Student: The target is a transposase zinc-ribbon domain-containing protein from Flavobacteriales, possibly just one domain of it.

Target sequence: MIKSDFKSIEEVLKAYPNEQACIEHLEQIRWNGDIKSPFDSSSKVYRCKNNRYRCKNTGKYFNVKTNTIFDNTKLGLQKWFVALYIVDSKQHISSLQLSRDIGITQKSAWLMLQRIRKCFGIESNLSS

Starting nanobody, numbered sequentially along the chain: QVQLVESGGGLVQAGGSLRLSCAASGSSKLILRMGWYRQAPGKQRELVAAIMPKSPPNYADSVKGRFTLSRDNAKNTVYLQMNSLKPEDTAVYYCNVNSLITYWGQGTQVTVSS

The predicted pose of the binder on its target:
Amino acid sequence: MIKSDFKSIEEVLKAYPNEQACIEHLEQIRWNGDIKSPFDSSSKVYRCKNNRYRCKNTGKYFNVKTNTIFDNTKLGLQKWFVALYIVDSKQHISSLQLSRDIGITQKSAWLMLQRIRKCFGIESNLSS
Amino acid sequence: QVQLVESGGGLVQAGGSLRLSCAASGSSKLILRMGWYRQAPGKQRELVAAIMPKSPPNYADSVKGRFTLSRDNAKNTVYLQMNSLKPEDTAVYYCNVNSLITYWGQGTQVTVSS
Repeated sequence: MIKSDFKSIEEVLKAYPNEQACIEHLEQIRWNGDIKSPFDSSSKVYRCKNNRYRCKNTGKYFNVKTNTIFDNTKLGLQKWFVALYIVDSKQHISSLQLSRDIGITQKSAWLMLQRIRKCFGIESNLSS
Repeated sequence: QVQLVESGGGLVQAGGSLRLSCAASGSSKLILRMGWYRQAPGKQRELVAAIMPKSPPNYADSVKGRFTLSRDNAKNTVYLQMNSLKPEDTAVYYCNVNSLITYWGQGTQVTVSS
């Protein structure tokens, strides 16, 4: 089955209206109900508060963002989802324009673009 | 849009091997996750293996050690190498690709005879 892509930022925001919706999407695509520790995939995992988990064998805590481009980010996942949509849907975008589009500092937008481009191998896309 | 083309299924004897492939095409899409699900008759679809960027592949316990998920970056294709196949692995295998939207392949039949 082929679904249509989002056609606007507004459609992304309707599909992912808050942080919990974004977390649920990532948990669904990463684990589909079978949560695996990124530190030891054979370990038992304990569910903790605030969408956190603990790996029994290593004692380390994690969440759905651990070992992904979202790892240790202070930015909300909704802003990341909008940024991914913008970078994926088009033409080159500068850090200045991204910062205006999603309402973050230009420095944060620049760092976000660097992570997206490095992670997905988009080396010919220039940013300002 | 992302279009998925699956190949590599078929009939094989127990103990044999198959290699499934799934090519994602369309514009350069930022794909958060690529992987495979399977569904045997009368059973629910289950995750087989998946990979997200910067993470090691994630496998179902029932296939760990026998199946290997890999990616060919030049072709935007993922492969599922299935070794030591068992009759219990008989199912339709679906390529599954996730961005902010979920895409499914048409499915490819894998049949493992005793």

Tutor: Every structure and outcome here comes from computational prediction, with nothing measured in a laboratory.

Student: The binder's CDR3 Leu100 rests against target Phe6, Phe81 and Tyr85, with a backbone hydrogen bond to Tyr16. Would p.Leu100Ala be expected to raise or lower binding?

Tutor: Lower it sharply, most likely. No reliable complex emerges. Alanine's methyl group probably cannot fill the aromatic pocket that leucine occupies.

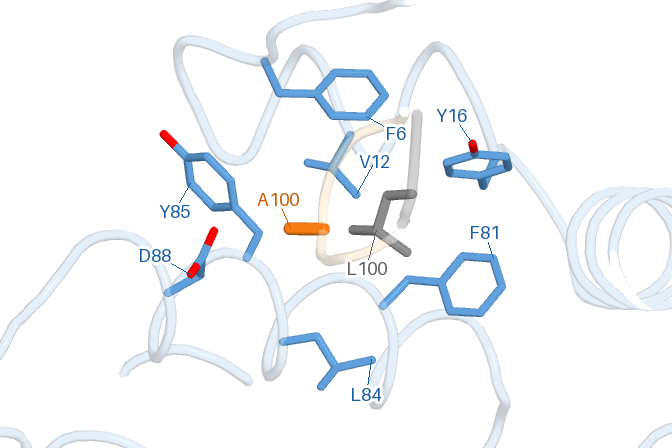
The p.Leu100Ala site with target Phe6, Tyr16, Phe81 and Tyr85; close-ups show old side chains gray, new ones orange and target residues blue. In every panel, a dashed line is a polar contact in that particular model; the text follows the consensus of the predictions, so the two can differ.

Student: CDR3 Tyr103 hydrogen-bonds to target Asp5. Following p.Tyr103Phe, how does the binder compare with the running best?

Tutor: It is predicted to bind worse. Phenylalanine only grazes target Ser4 and Asp5. Binder Asn58 gains a bond to target Arg30's backbone, but that apparently cannot offset the missing hydroxyl.

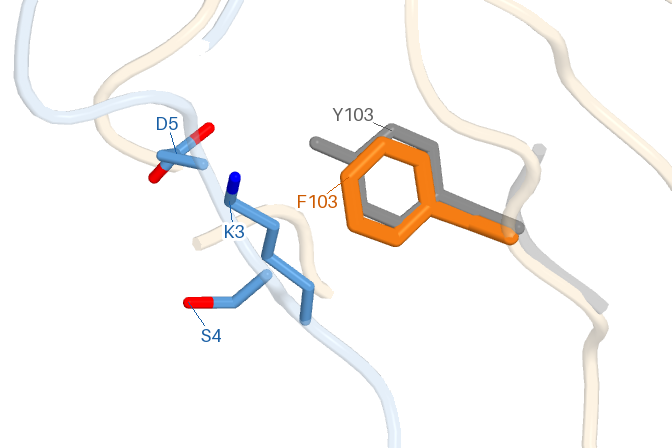
The p.Tyr103Phe site with target Lys3, Ser4 and Asp5.

Student: In CDR3, Ser99's backbone bonds to target His25, Thr102 brushes that histidine, and Tyr103 bonds to target Asp5. Describe the change in predicted affinity from p.Ser99Thr + p.Thr102Val + p.Tyr103Asp.

Tutor: Predicted affinity falls steeply, with no dependable binding arrangement. An aspartate facing target Asp5 could cause repulsion, though the three replacements cannot be separated.

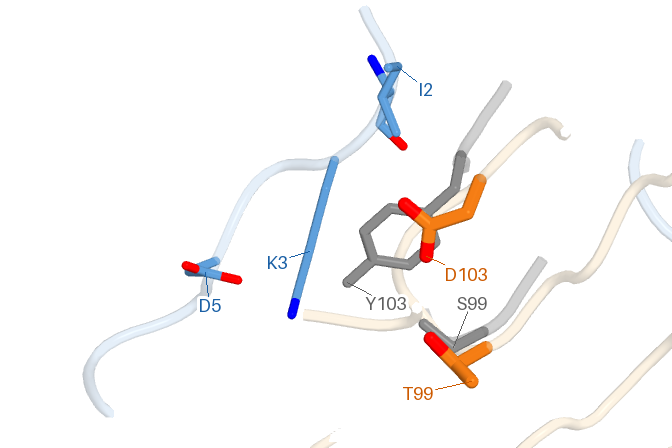
The p.Tyr103Asp and p.Ser99Thr sites with target Ile2, Lys3 and Asp5.

Student: CDR1 Ser28 grazes target Asp88, and CDR2 Ser55 bonds to target Asn67's backbone. Would p.Ser28Thr + p.Ser55Leu be expected to raise or lower binding?

Tutor: Raise it, most likely, and this becomes the running best. Thr28 lightly contacts target Asp5 and Asp88, while Leu55 lies against target Arg30 and Asn67. The added nonpolar contact may outweigh losing binder Asp61's salt bridge to target Lys36 and binder Pro53's contact with target Phe120, but neither replacement is isolated.

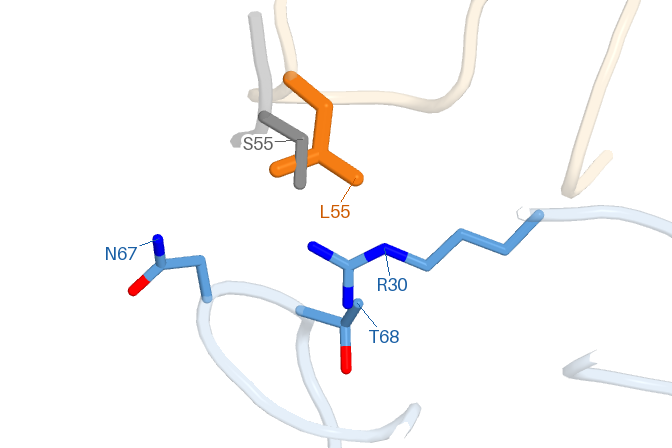
The p.Ser55Leu site with target Arg30, Asn67 and Thr68.

Student: Binder Thr28 skims target Asp5 and Asp88, Ile31 skims target Phe120, and Thr102 skims target Lys3 and His25. How does p.Thr28Ser + p.Ile31Leu + p.Thr102Ser compare with the running best?

Tutor: Modelled binding is worse. Ser28 gains a hydrogen bond to target Asp88, while Leu31 and Ser102 stay peripheral. These contacts don't explain the decline.

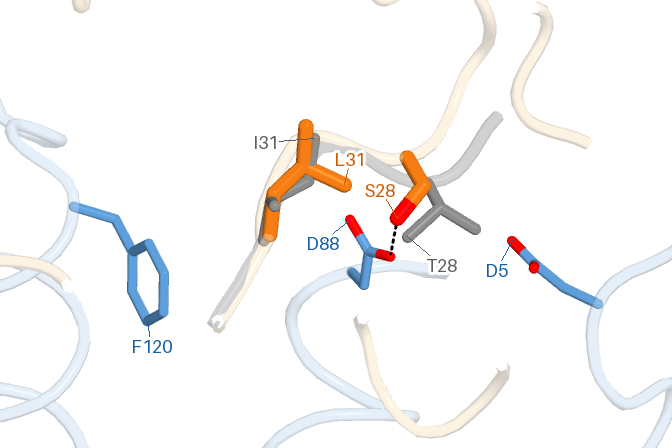
The p.Thr28Ser and p.Ile31Leu sites with target Asp5, Asp88 and Phe120.

Student: CDR2 Lys54 brushes target Cys119, Asn58 brushes target Arg30 and Lys36, and binder Tyr103 bonds to target Asp5. What happens to predicted affinity with p.Lys54Arg + p.Asn58Asp + p.Tyr103Pro?

Tutor: It falls heavily, and the binder finds no convincing placement. Proline cannot supply tyrosine's hydrogen bond and may distort the backbone, although the other replacements could contribute.

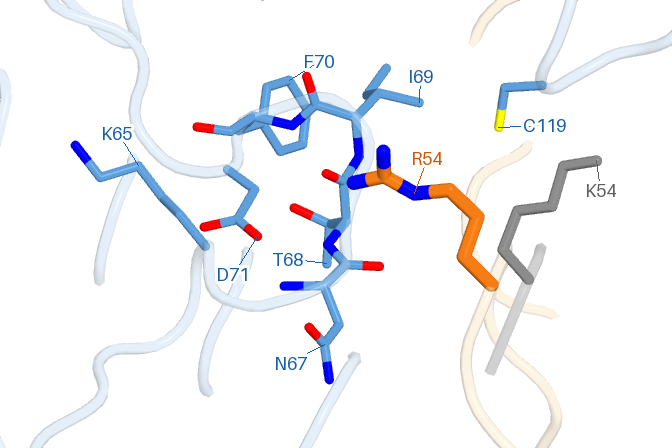
The p.Lys54Arg site, with the variant laid onto the earlier pose, near target Asn67, Thr68, Phe70 and Cys119.

Student: Binder Thr28 lightly touches target Asp5 and Asp88. Would p.Thr28Ile be expected to raise or lower binding?

Tutor: Neither; it would likely leave binding about unchanged, so threonine stays. Isoleucine merely brushes target Asp88, suggesting that the hydroxyl matters little here.

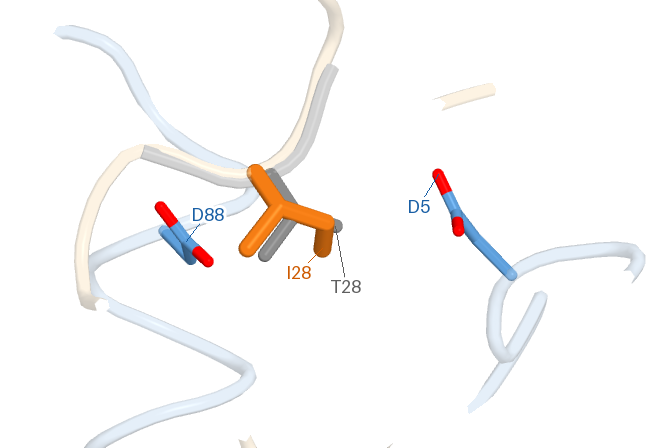
The p.Thr28Ile site with target Asp5 and Asp88.

Student: CDR1 Ser27 bonds to target Asp5. Binder Leu30 nestles among target Leu84, Val87, Asp88 and Phe120, its backbone bonding to Asp88, and binder Leu55 meets target Arg30 and Asn67. How does p.Ser27Arg + p.Leu30Ile + p.Leu55Phe compare?

Tutor: It is expected to bind worse than the running best. Arg27 bonds to target Ser89's backbone instead, Ile30 loses target Val87, and Phe55 loses target Arg30. Together, those losses may outweigh the contacts gained elsewhere in CDR1.

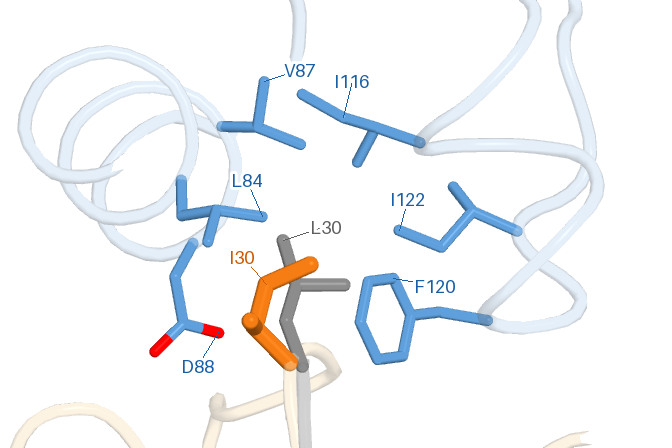
The p.Leu30Ile site with target Leu84, Val87, Asp88 and Phe120.

Student: Binder Ser27 bonds to target Asp5, while Leu100 sits against target Phe6 and Phe81 and bonds through its backbone to Tyr16. Describe the predicted effect of p.Ser27Asn + p.Leu100Tyr.

Tutor: Predicted affinity drops drastically, leaving no trustworthy complex. Tyrosine may be too bulky or polar for the pocket, though Asn27 could share responsibility.

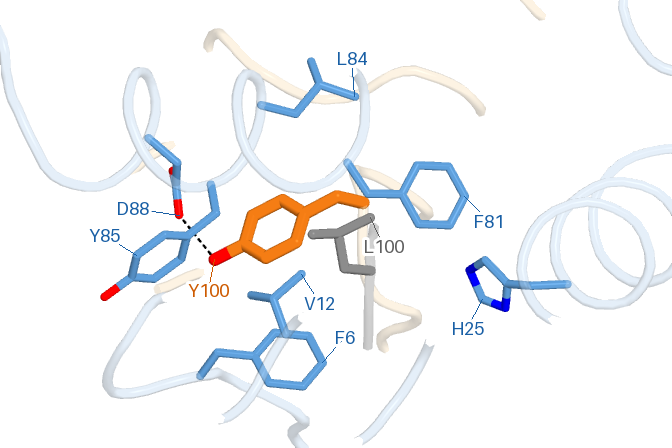
The p.Leu100Tyr site with target Phe6, Val12, Phe81 and Tyr85.

Student: Binder Ser27 and Tyr103 both hydrogen-bond to target Asp5. Would p.Ser27Thr + p.Tyr103Pro be expected to raise or lower binding?

Tutor: Lower it greatly, most likely, again without a reliable pose. Threonine retains a hydroxyl, so proline is the stronger suspect, particularly as it appears in another design with the same outcome.

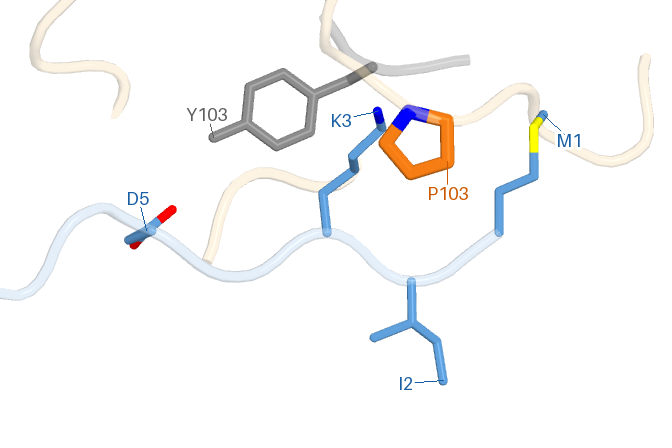
The p.Tyr103Pro site, with the variant laid onto the earlier pose, near target Met1, Ile2, Lys3 and Asp5.

Student: CDR2 Met52 contacts target Arg30, Pro53 contacts target Cys119, and CDR3 Ile101 lies along target Lys3, Asp5 and Phe6. How does p.Met52Phe + p.Pro53Leu + p.Ile101Leu compare?

Tutor: It is predicted to bind better and becomes the running best. Phe52 covers target Leu26, Ile29 and Arg30; Leu53 reaches target Thr68, Cys119 and Phe120; Leu101 keeps the same partners. Binder Lys54 also gains a bond to target Lys118's backbone. Broader hydrophobic coverage by CDR2 plausibly helps, though no single replacement can take the credit.

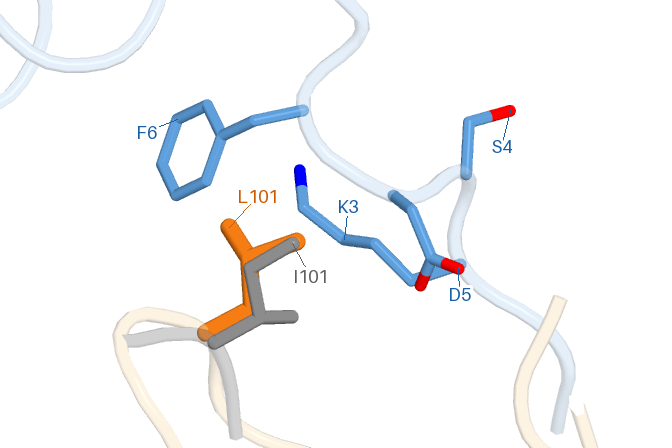
The p.Ile101Leu site with target Lys3, Ser4, Asp5 and Phe6.

Student: Binder Leu30 meets target Leu84, Val87, Asp88 and Phe120; Leu32 meets target Ile29; and Leu53 meets target Thr68, Cys119 and Phe120. Describe the change in predicted affinity from p.Leu30Phe + p.Leu32Ile + p.Leu53Phe.

Tutor: Predicted affinity falls. Ile32 keeps its partner, Phe30 adds target Ile116 and Ile122, and Phe53 adds target Ile69 and Phe70. However, position 30 loses its backbone bond to target Asp88, and binder Phe52 and Leu55 lose target Leu26 and Arg30, respectively. The larger rings may push neighboring residues out of place.

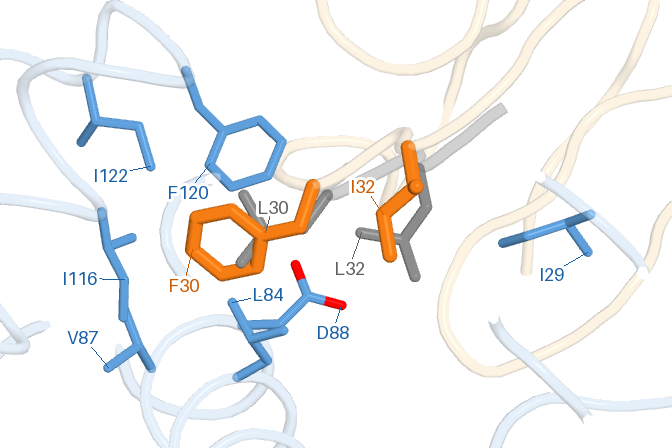
The p.Leu30Phe and p.Leu32Ile sites with target Ile29, Leu84, Val87, Asp88 and Phe120.

Student: Binder Leu30 still sits by target Leu84, Val87 and Phe120, bonded to Asp88. Would p.Leu30Gly be expected to raise or lower binding?

Tutor: Lower it, most likely. Glycine only skims target Asp88 and Phe120, and binder Leu53 also loses that phenylalanine. Binder Lys29 gains nearby contacts, but the hydrophobic patch probably needs leucine's coverage.

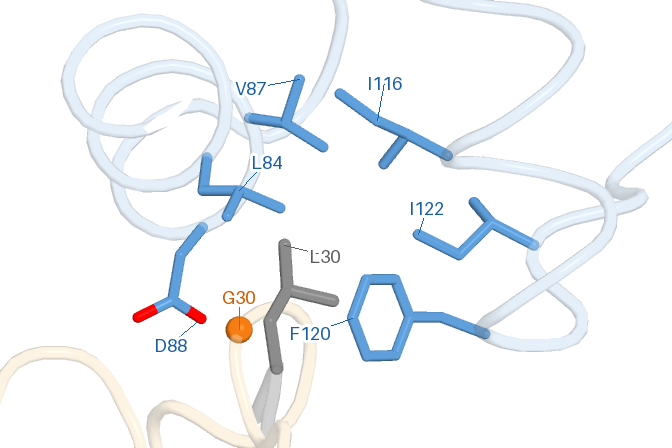
The p.Leu30Gly site with target Leu84, Val87, Asp88 and Phe120.

Student: Binder Lys54 bonds to target Lys118's backbone and leans on Cys119. Following p.Lys54Gly, how does the design compare with the running best?

Tutor: It is predicted to bind comparably, and lysine stays. Glycine makes no lasting target contact, so lysine's interactions seem dispensable, perhaps because water competes for them.

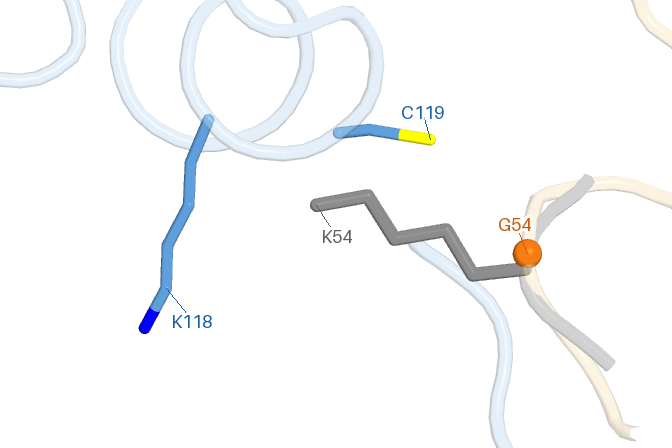
The p.Lys54Gly site with target Lys118 and Cys119.

Student: Binder Leu100 contacts target Phe6 and Phe81, with its backbone bonded to Tyr16. What does p.Leu100Ile do to predicted affinity?

Tutor: It falls sharply. Isoleucine keeps those contacts and adds target Val12, Leu84 and Tyr85. Yet CDR1 loses hydrogen bonds from Ser27 and Thr28 to target Asp5 and from Leu30 to target Asp88, while Thr28 bonds to that aspartate instead. Branching closer to the backbone may shift how the binder sits. With the alanine result, this suggests that both size and shape matter.

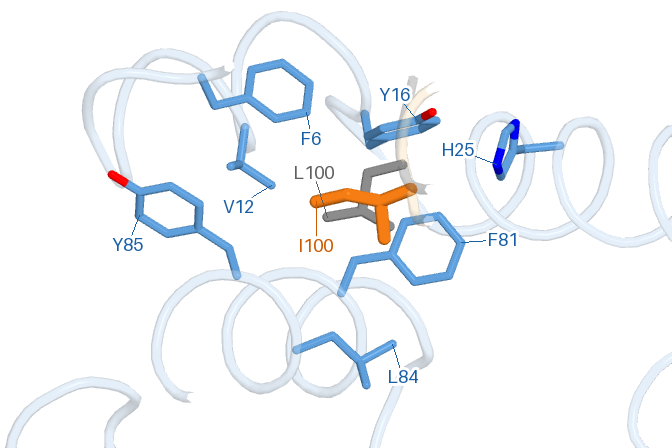
The p.Leu100Ile site with target Phe6, Val12, Tyr16, Phe81, Leu84 and Tyr85.

Student: Binder Phe52 covers target Leu26, Ile29 and Arg30, and Leu55 touches target Arg30 and Asn67. Would p.Phe52Lys + p.Leu55Phe be expected to raise or lower binding?

Tutor: Lower it substantially, most likely. The binder adopts a different pose, with Lys52 bonding to the backbones of target Val87 and Lys90, and Phe55 against target Lys90 and Gln91. A positive charge probably suits the original site poorly, between hydrophobic residues and an arginine, though Phe55 may contribute.

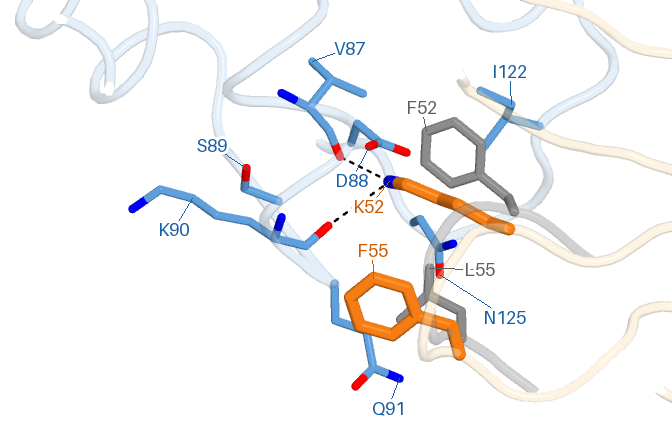
The p.Phe52Lys and p.Leu55Phe sites, with the old binder laid onto the new pose, near target Val87, Lys90 and Gln91.

Student: CDR1 Arg33 rests on target Ile29 and bonds to its backbone. How does p.Arg33Thr compare with the running best?

Tutor: It is predicted to bind better and is kept. Threonine preserves both interactions. Binder Leu47 gains target Asn32, Asp61 regains its salt bridge to target Lys36, and Leu100 regains target Tyr85. Binder Tyr37 loses its hydrogen bond to target Asn32, and Leu55 loses target Arg30. A compact, uncharged side chain may let the surfaces settle together more comfortably.

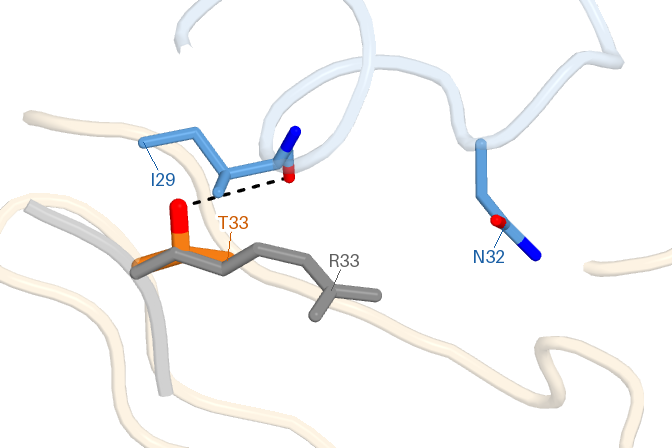
The p.Arg33Thr site with target Ile29 and Asn32.

Student: Which design is best overall?

Tutor: That last one, carrying p.Ser28Thr + p.Arg33Thr + p.Met52Phe + p.Pro53Leu + p.Ser55Leu + p.Ile101Leu. Its interface is confidently modelled, and its predicted binding is far better than the starting design's.

Final sequence: QVQLVESGGGLVQAGGSLRLSCAASGSTKLILTMGWYRQAPGKQRELVAAIFLKLPPNYADSVKGRFTLSRDNAKNTVYLQMNSLKPEDTAVYYCNVNSLLTYWGQGTQVTVSS

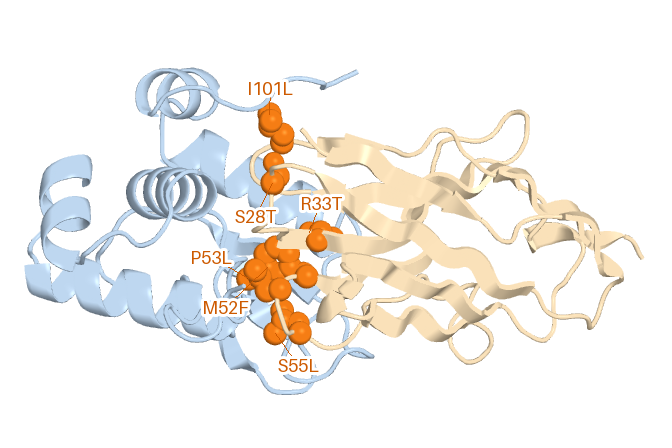
The whole final complex, with the target pale blue, the binder pale orange and side chains differing from the start as orange spheres.

Student: What does this target want from a binder?

Tutor: The predictions favor well-fitted hydrophobic side chains supported by hydrogen bonds. Binder position 100 needs leucine against target Phe6, Phe81 and Tyr85, and position 30 favors leucine against target Leu84, Val87 and Phe120. Tyrosine at binder 103 supplies a hydroxyl for target Asp5, and compact threonine suits binder 33 beside target Ile29.

In CDR2, the favored combination is Phe52 over target Leu26, Ile29 and Arg30, Leu53 by target Cys119 and Phe120, and Leu55 by target Asn67, although each arrives alongside other replacements. Binder positions 28 and 54 appear more tolerant.

The predictions argue against shrinking or reshaping binder Leu100, stripping the side chain from 30, or removing the hydroxyl at 103. Less certainly, they disfavor proline or aspartate at 103, lysine at 52, and bulky rings at 30, 53 and 55. Extra contacts are no guarantee of better predicted binding when existing hydrogen bonds are lost.